The target is a SirA family protein from Rhodobacterales, possibly a single domain of it: MNFDDHLNATGALCPIPVLKAQKRLKKLKSGDILNILADDPAAVIDFPHFCSEQGHTLIKIEDHKDCKSFFIRKT

The starting binder is a nanobody, with residues numbered sequentially along each chain: EVKLVESGGGLVQPGGSLRLSCAASGSSLIIYGMGWYRQTPGKQRDLVADISRRGFTDYGDSVKGRFTISRDNTKNTVYLQMNSLKPEDTAVYYCYGYVDPVNRYWGQGTQVTVSS

All structures and outcomes here are computed predictions, and none has been tested by experiment.

The first candidate changes the binder's CDR3: tyrosine 98 to asparagine, valine 102 to tyrosine and arginine 104 to lysine. It scores far below the starting design. Originally, Tyr98 packs against the target's His6, Asn8 and Leu37 and hydrogen bonds to Asn8, while Val102 rests on target His64. The candidate cannot be placed reliably, so the cause is unclear, and the starting sequence remains the working design.

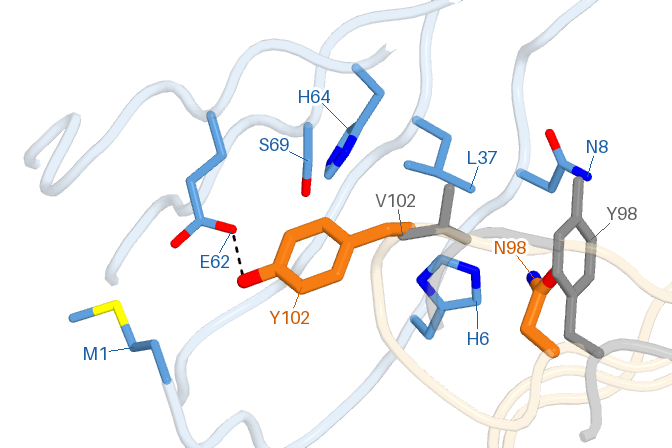
Tyrosine 98 to asparagine and valine 102 to tyrosine near target His6, Asn8, Leu37 and His64, with old side chains gray, new ones orange and target residues blue. Only one of the repeated predictions is pictured each time, with dashes for its possible hydrogen bonds; the text follows the consensus of the predictions, so the two can differ.

Next come glycine 33 to aspartate in CDR1, arginine 54 to isoleucine in CDR2 and tyrosine 96 to phenylalanine in CDR3. Computed binding goes up. Gly33 had no steady contact, whereas Asp33 packs and hydrogen bonds with target His6 and accepts a hydrogen bond from the backbone of Asn8. Ile54 still lies against target Asp5 but gives up the arginine's salt bridge to Asp32 and hydrogen bond to the Asp4 backbone. Phe96 makes no lasting contact. Asp33's grip on the target strand is a plausible source of the gain, though it is not isolated. All three substitutions enter the working design.

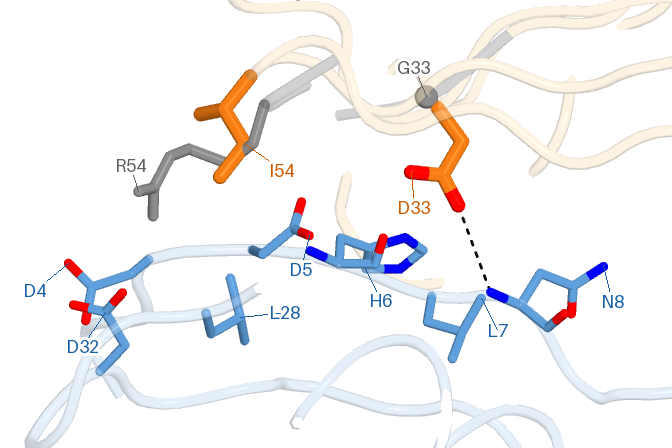
Glycine 33 to aspartate and arginine 54 to isoleucine, with target Asp4, Asp5, His6, Asn8 and Asp32.

Changing threonine 57 to lysine in CDR2 is computed to be strongly unfavorable. Thr57 only grazes target Lys27, and Lys57 finds no steady partner, so the contacts do not explain the drop. Repulsion from the target's lysine-rich helix is one possibility. Thr57 stays.

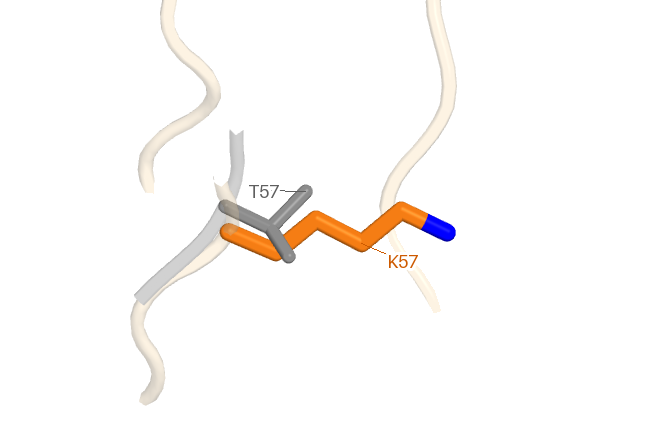
Threonine 57 to lysine, with no target residue near enough to be drawn.

With tyrosine 98 to valine, the candidate is expected to be a much stronger binder. Valine keeps the packing on target His6 and Asn8 but loses Leu37 and the hydrogen bond to Asn8. Meanwhile, the binder's Asp33 gains packing on target Leu7 and Asn8, and its Arg104 on target Thr10. A compact nonpolar side chain probably lets these neighbors settle closer than the ring allowed. Val98 joins the working design.

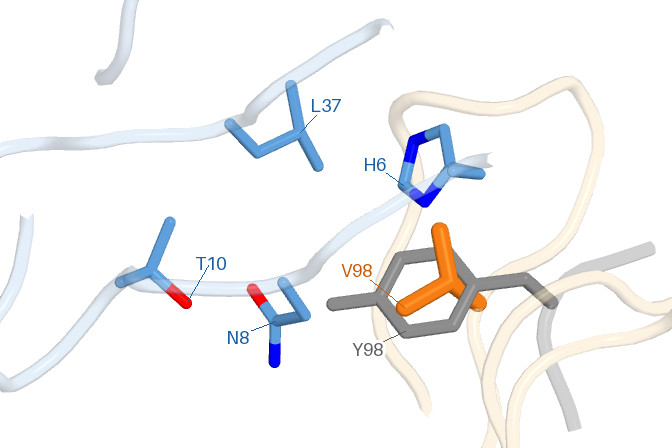
Tyrosine 98 to valine beside target His6, Asn8, Thr10 and Leu37.

The combination of aspartate 33 to asparagine, isoleucine 54 to arginine and proline 101 to glycine scores far below the working design. The binder shifts on the target. Asn33 hydrogen bonds to target Asp5 and the His6 backbone, leaving Leu7 and Asn8, and Arg54 forms salt bridges with target Asp4 and Asp32. In CDR3, Pro101 had packed on target Phe3 and made a backbone hydrogen bond to His6; Gly101 bonds to Ser69 instead. The binder's Asp58 also loses its salt bridge to target Lys23. The new polar contacts apparently cannot replace the original fit.

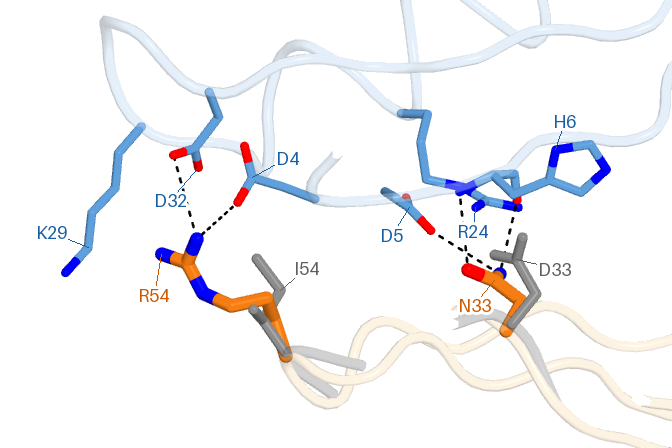
Aspartate 33 to asparagine and isoleucine 54 to arginine near target Asp4, Asp5, His6 and Asp32, with the old binder laid onto the new pose.

Another candidate takes aspartate 50 to threonine, phenylalanine 56 to tryptophan and arginine 104 to glycine. Computed binding falls sharply. In the working design, Asp50 of CDR2 sits at the edge of target Lys20 and Arg24, and Phe56 packs on Arg24, Lys27 and Leu28. The binder's Arg104 touches target Thr10 and Cys67 and pairs with Asp66. No dependable pose emerges, leaving lost charge and added bulk as possible causes.

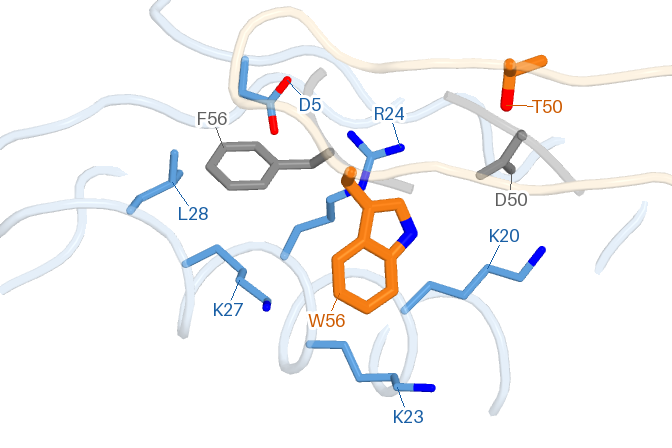
Aspartate 50 to threonine and phenylalanine 56 to tryptophan, facing target Lys20, Arg24, Lys27 and Leu28.

Aspartate 33 to isoleucine, aspartate 50 to tyrosine and phenylalanine 56 to tryptophan together are computed to be highly unfavorable. The binder's placement is again uncertain. Isoleucine cannot reproduce Asp33's hydrogen bonds to target His6 and Asn8, and the larger rings may crowd the helix around target Arg24, but these effects cannot be separated.

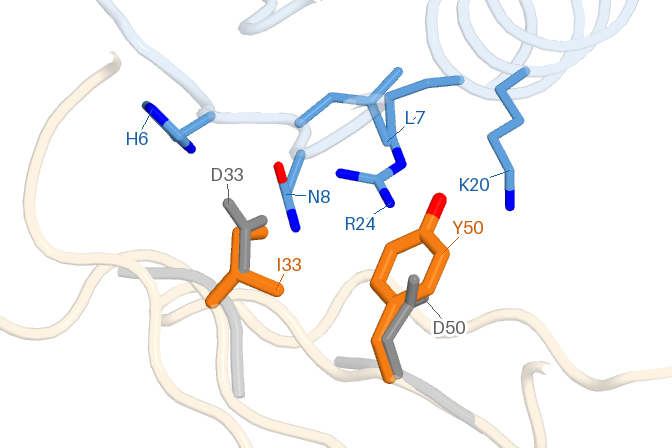
Aspartate 33 to isoleucine and aspartate 50 to tyrosine near target His6, Asn8, Lys20 and Arg24, with the variant laid onto the earlier design's pose.

Substituting valine 98 to serine gives a candidate expected to be a much weaker binder. Ser98 hydrogen bonds to target His6 in place of valine's packing on His6 and Asn8. The binder's Asp33 loses its own hydrogen bond to His6 and pairs with target Arg24, while binder Ser52 releases target Asp5. Smallness alone is thus insufficient at position 98: valine's nonpolar surface seems to support the surrounding hydrogen bonds.

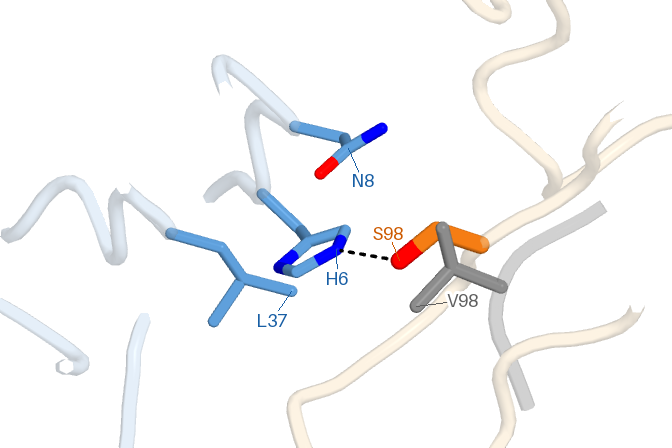
Valine 98 to serine, with target His6, Asn8 and Leu37.

On its own, aspartate 33 to tyrosine scores far below the working design. No convincing complex is predicted. Asp33 fits closely against target His6, Leu7 and Asn8, where a large neutral ring probably lacks both the room and the geometry to make the same hydrogen bonds.

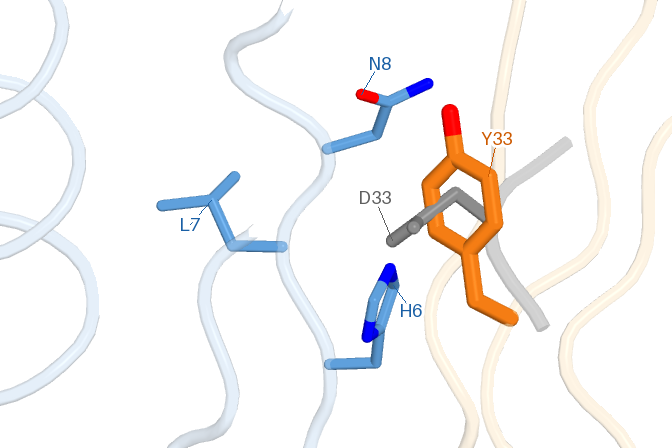
Aspartate 33 to tyrosine beside target His6, Leu7 and Asn8.

When tyrosine 32 to methionine, aspartate 58 to glycine and valine 102 to glutamine are combined, computed binding goes down steeply. Each CDR loses a contacting residue: Tyr32 packs on target Phe3 and His6, Asp58 forms salt bridges with target Lys20 and Lys23, and Val102 touches target His64. Without a trustworthy pose, it is unclear which matters most.

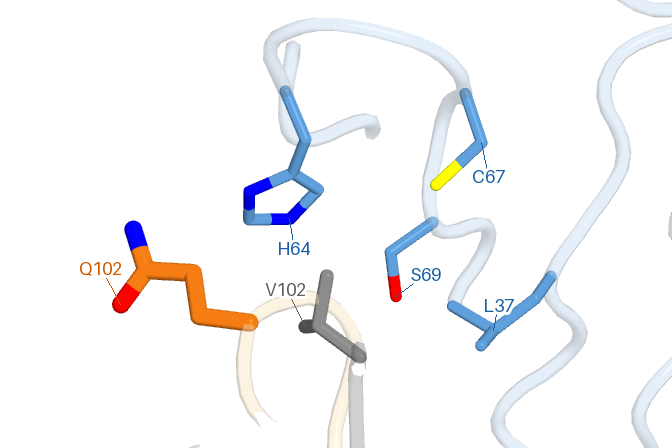
Valine 102 to glutamine among target Leu37, His64, Cys67 and Ser69.

A candidate with aspartate 33 to serine, serine 52 to histidine and proline 101 to tyrosine is expected to be a far weaker binder. All three original residues hydrogen bond to the same target strand, Ser52 at Asp5, Asp33 at His6 and Asn8, and Pro101 at His6. Disturbing them together may be why no pose is well defined.

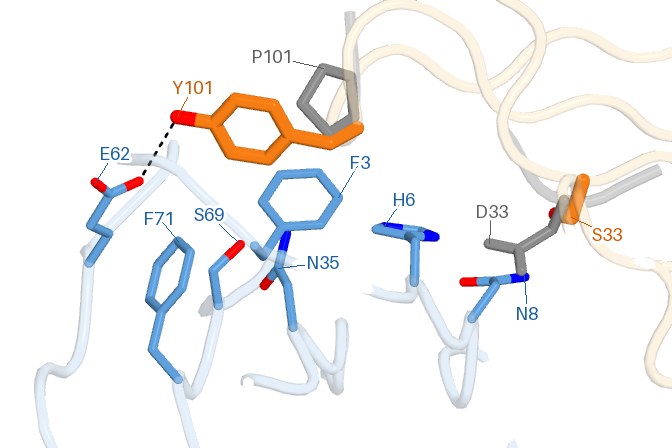
Proline 101 to tyrosine and aspartate 33 to serine near target Phe3, His6 and Asn8.

Phenylalanine 96 to leucine leaves computed binding essentially unchanged. Either side chain only brushes target Asn8, which suggests the ring contributes little. The binder's Val98 slips off target His6 without apparent cost. The working design retains Phe96.

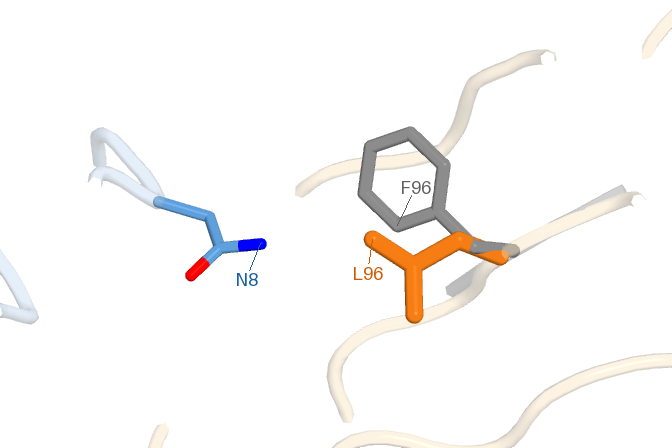
Phenylalanine 96 to leucine next to target Asn8.

The set of tyrosine 32 to methionine, isoleucine 54 to methionine and proline 101 to glutamate is computed to be very unfavorable. Met54 still packs on target Asp5, but Met32 no longer holds target Phe3 or His6. Glu101 keeps the backbone hydrogen bond to His6, yet leaves Phe3 and brings negative charge near target Glu62. The binder's Asp33 also loses Leu7 and Asn8. Uncovering Phe3 and adding repulsion may both contribute.

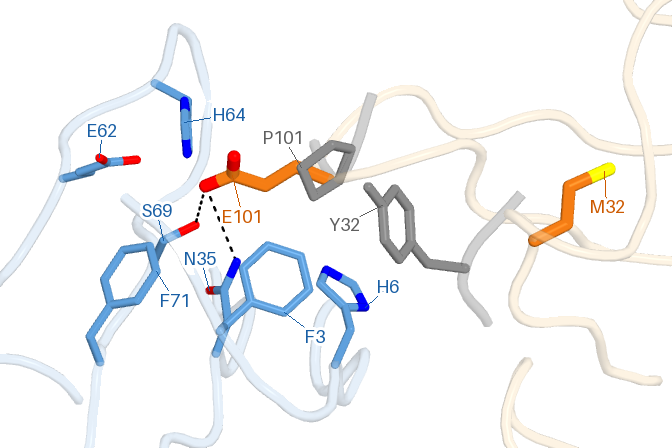
Proline 101 to glutamate and tyrosine 32 to methionine, with target Phe3, His6 and Glu62.

With phenylalanine 56 to asparagine, phenylalanine 96 to glutamine and arginine 104 to isoleucine, the candidate scores above the working design. Asn56 gives up target Leu28, keeps Arg24 and Lys27, and adds a hydrogen bond to Asp5. Gln96 turns a glancing contact with target Asn8 into a hydrogen bond. Ile104 retains target Thr10 but loses Cys67 and the Asp66 salt bridge. The amides plausibly suit the polar strand better than the rings did, though the credit cannot be divided. All three substitutions are carried forward.

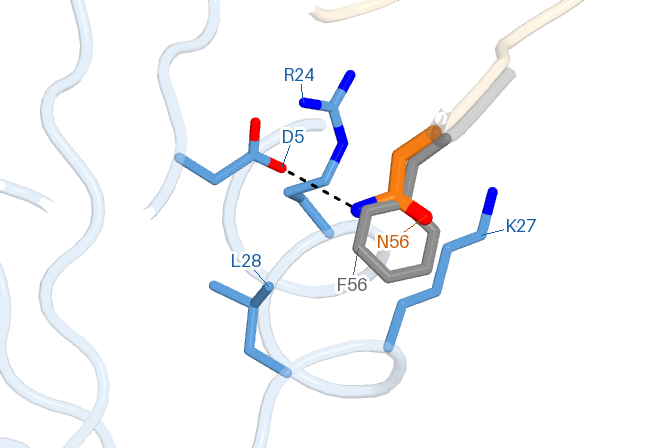
Phenylalanine 56 to asparagine, with target Asp5, Arg24, Lys27 and Leu28.

Aspartate 50 to asparagine, isoleucine 54 to glutamate and isoleucine 104 to leucine send computed binding far down. Leu104 still packs on target Thr10, but Asn50 loses a faint contact with target Arg24. Glu54 trades packing on target Asp5 for marginal contact with Asp4 and Asp5, whose charge probably repels it. The binder's Asp33 also loses target Leu7 and its bond to the Asn8 backbone.

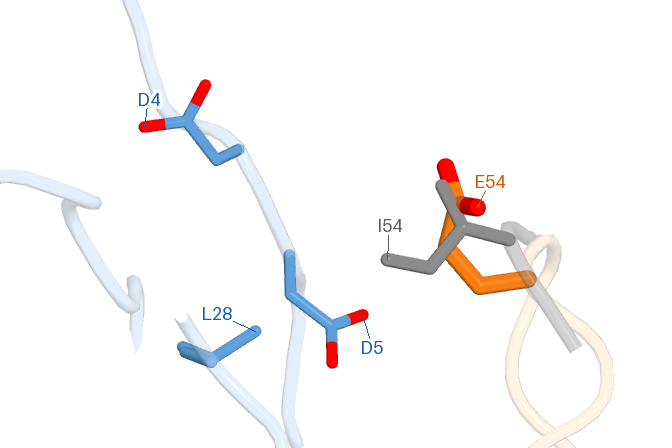
Isoleucine 54 to glutamate near target Asp4, Asp5 and Leu28.

A candidate carrying aspartate 33 to glycine, isoleucine 54 to arginine and proline 101 to glycine scores far below the working design. The first two restore starting residues, and the third removes the proline ring that packs on target Phe3. No reliable pose results, perhaps because Asp33's hydrogen bonds disappear just as CDR3 becomes more flexible.

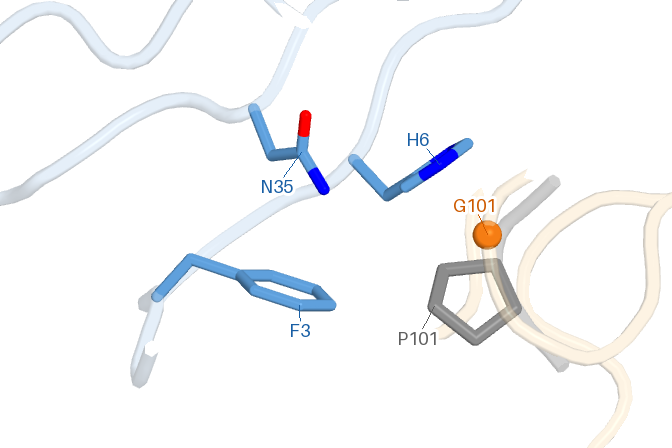
Proline 101 to glycine near target Phe3, His6 and Asn35, with the variant laid onto the earlier design's pose.

With tyrosine 32 to glutamate, serine 52 to threonine and proline 101 to isoleucine, the candidate is expected to be a weaker binder. Glu32 and Ile101 preserve their predecessors' contacts with target Phe3 and His6, and Thr52 adds packing to its hydrogen bond with target Asp5. However, the binder's Asp33 loses target Leu7 and Asn8, suggesting that the new shapes alter how it sits on the strand. The working design stands.

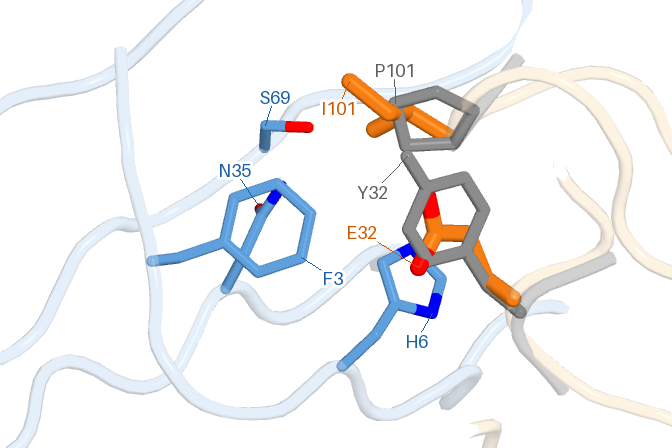
Proline 101 to isoleucine and tyrosine 32 to glutamate beside target Phe3 and His6.

The best design overall carries Asp33, Ile54, Asn56, Gln96, Val98 and Ile104, and is expected to be a much stronger binder than the start: EVKLVESGGGLVQPGGSLRLSCAASGSSLIIYDMGWYRQTPGKQRDLVADISRIGNTDYGDSVKGRFTISRDNTKNTVYLQMNSLKPEDTAVYYCQGVVDPVNIYWGQGTQVTVSS

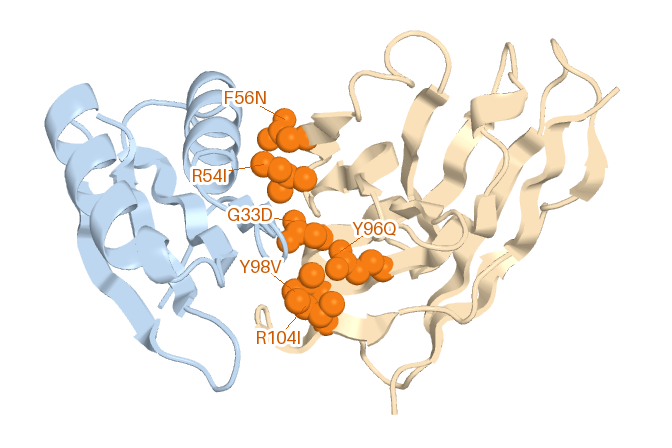
The whole final complex, with the target pale blue, the binder pale orange and side chains that differ from the start as orange spheres.

The predictions favor a binder that fits closely along the target strand from Asp5 to Asn8. Binder position 33 is best served by aspartate, bonded to His6 and the Asn8 backbone, and position 98 by a compact nonpolar residue, with valine well ahead of tyrosine and serine. Neutral polar side chains at 52, 56 and 96 supply hydrogen bonds to target Asp5 and Asn8. Around them, the binder's Tyr32 and Pro101 cover target Phe3, while Ile54, Val102 and Ile104 pack on target Asp5, His64 and Thr10, respectively. Binder Asp58 complements Lys20 and Lys23 on the target helix. Most of these preferences rest on combined substitutions and remain tentative.

The single substitutions argue against a bulky ring at 33, tyrosine or serine at 98, and lysine at 57. With less certainty, the predictions also disfavor acidic residues at 54 or 101, removing the charge at 50 or 58, and any change that draws Asp33 away from target Leu7 and Asn8, even when it adds a salt bridge elsewhere.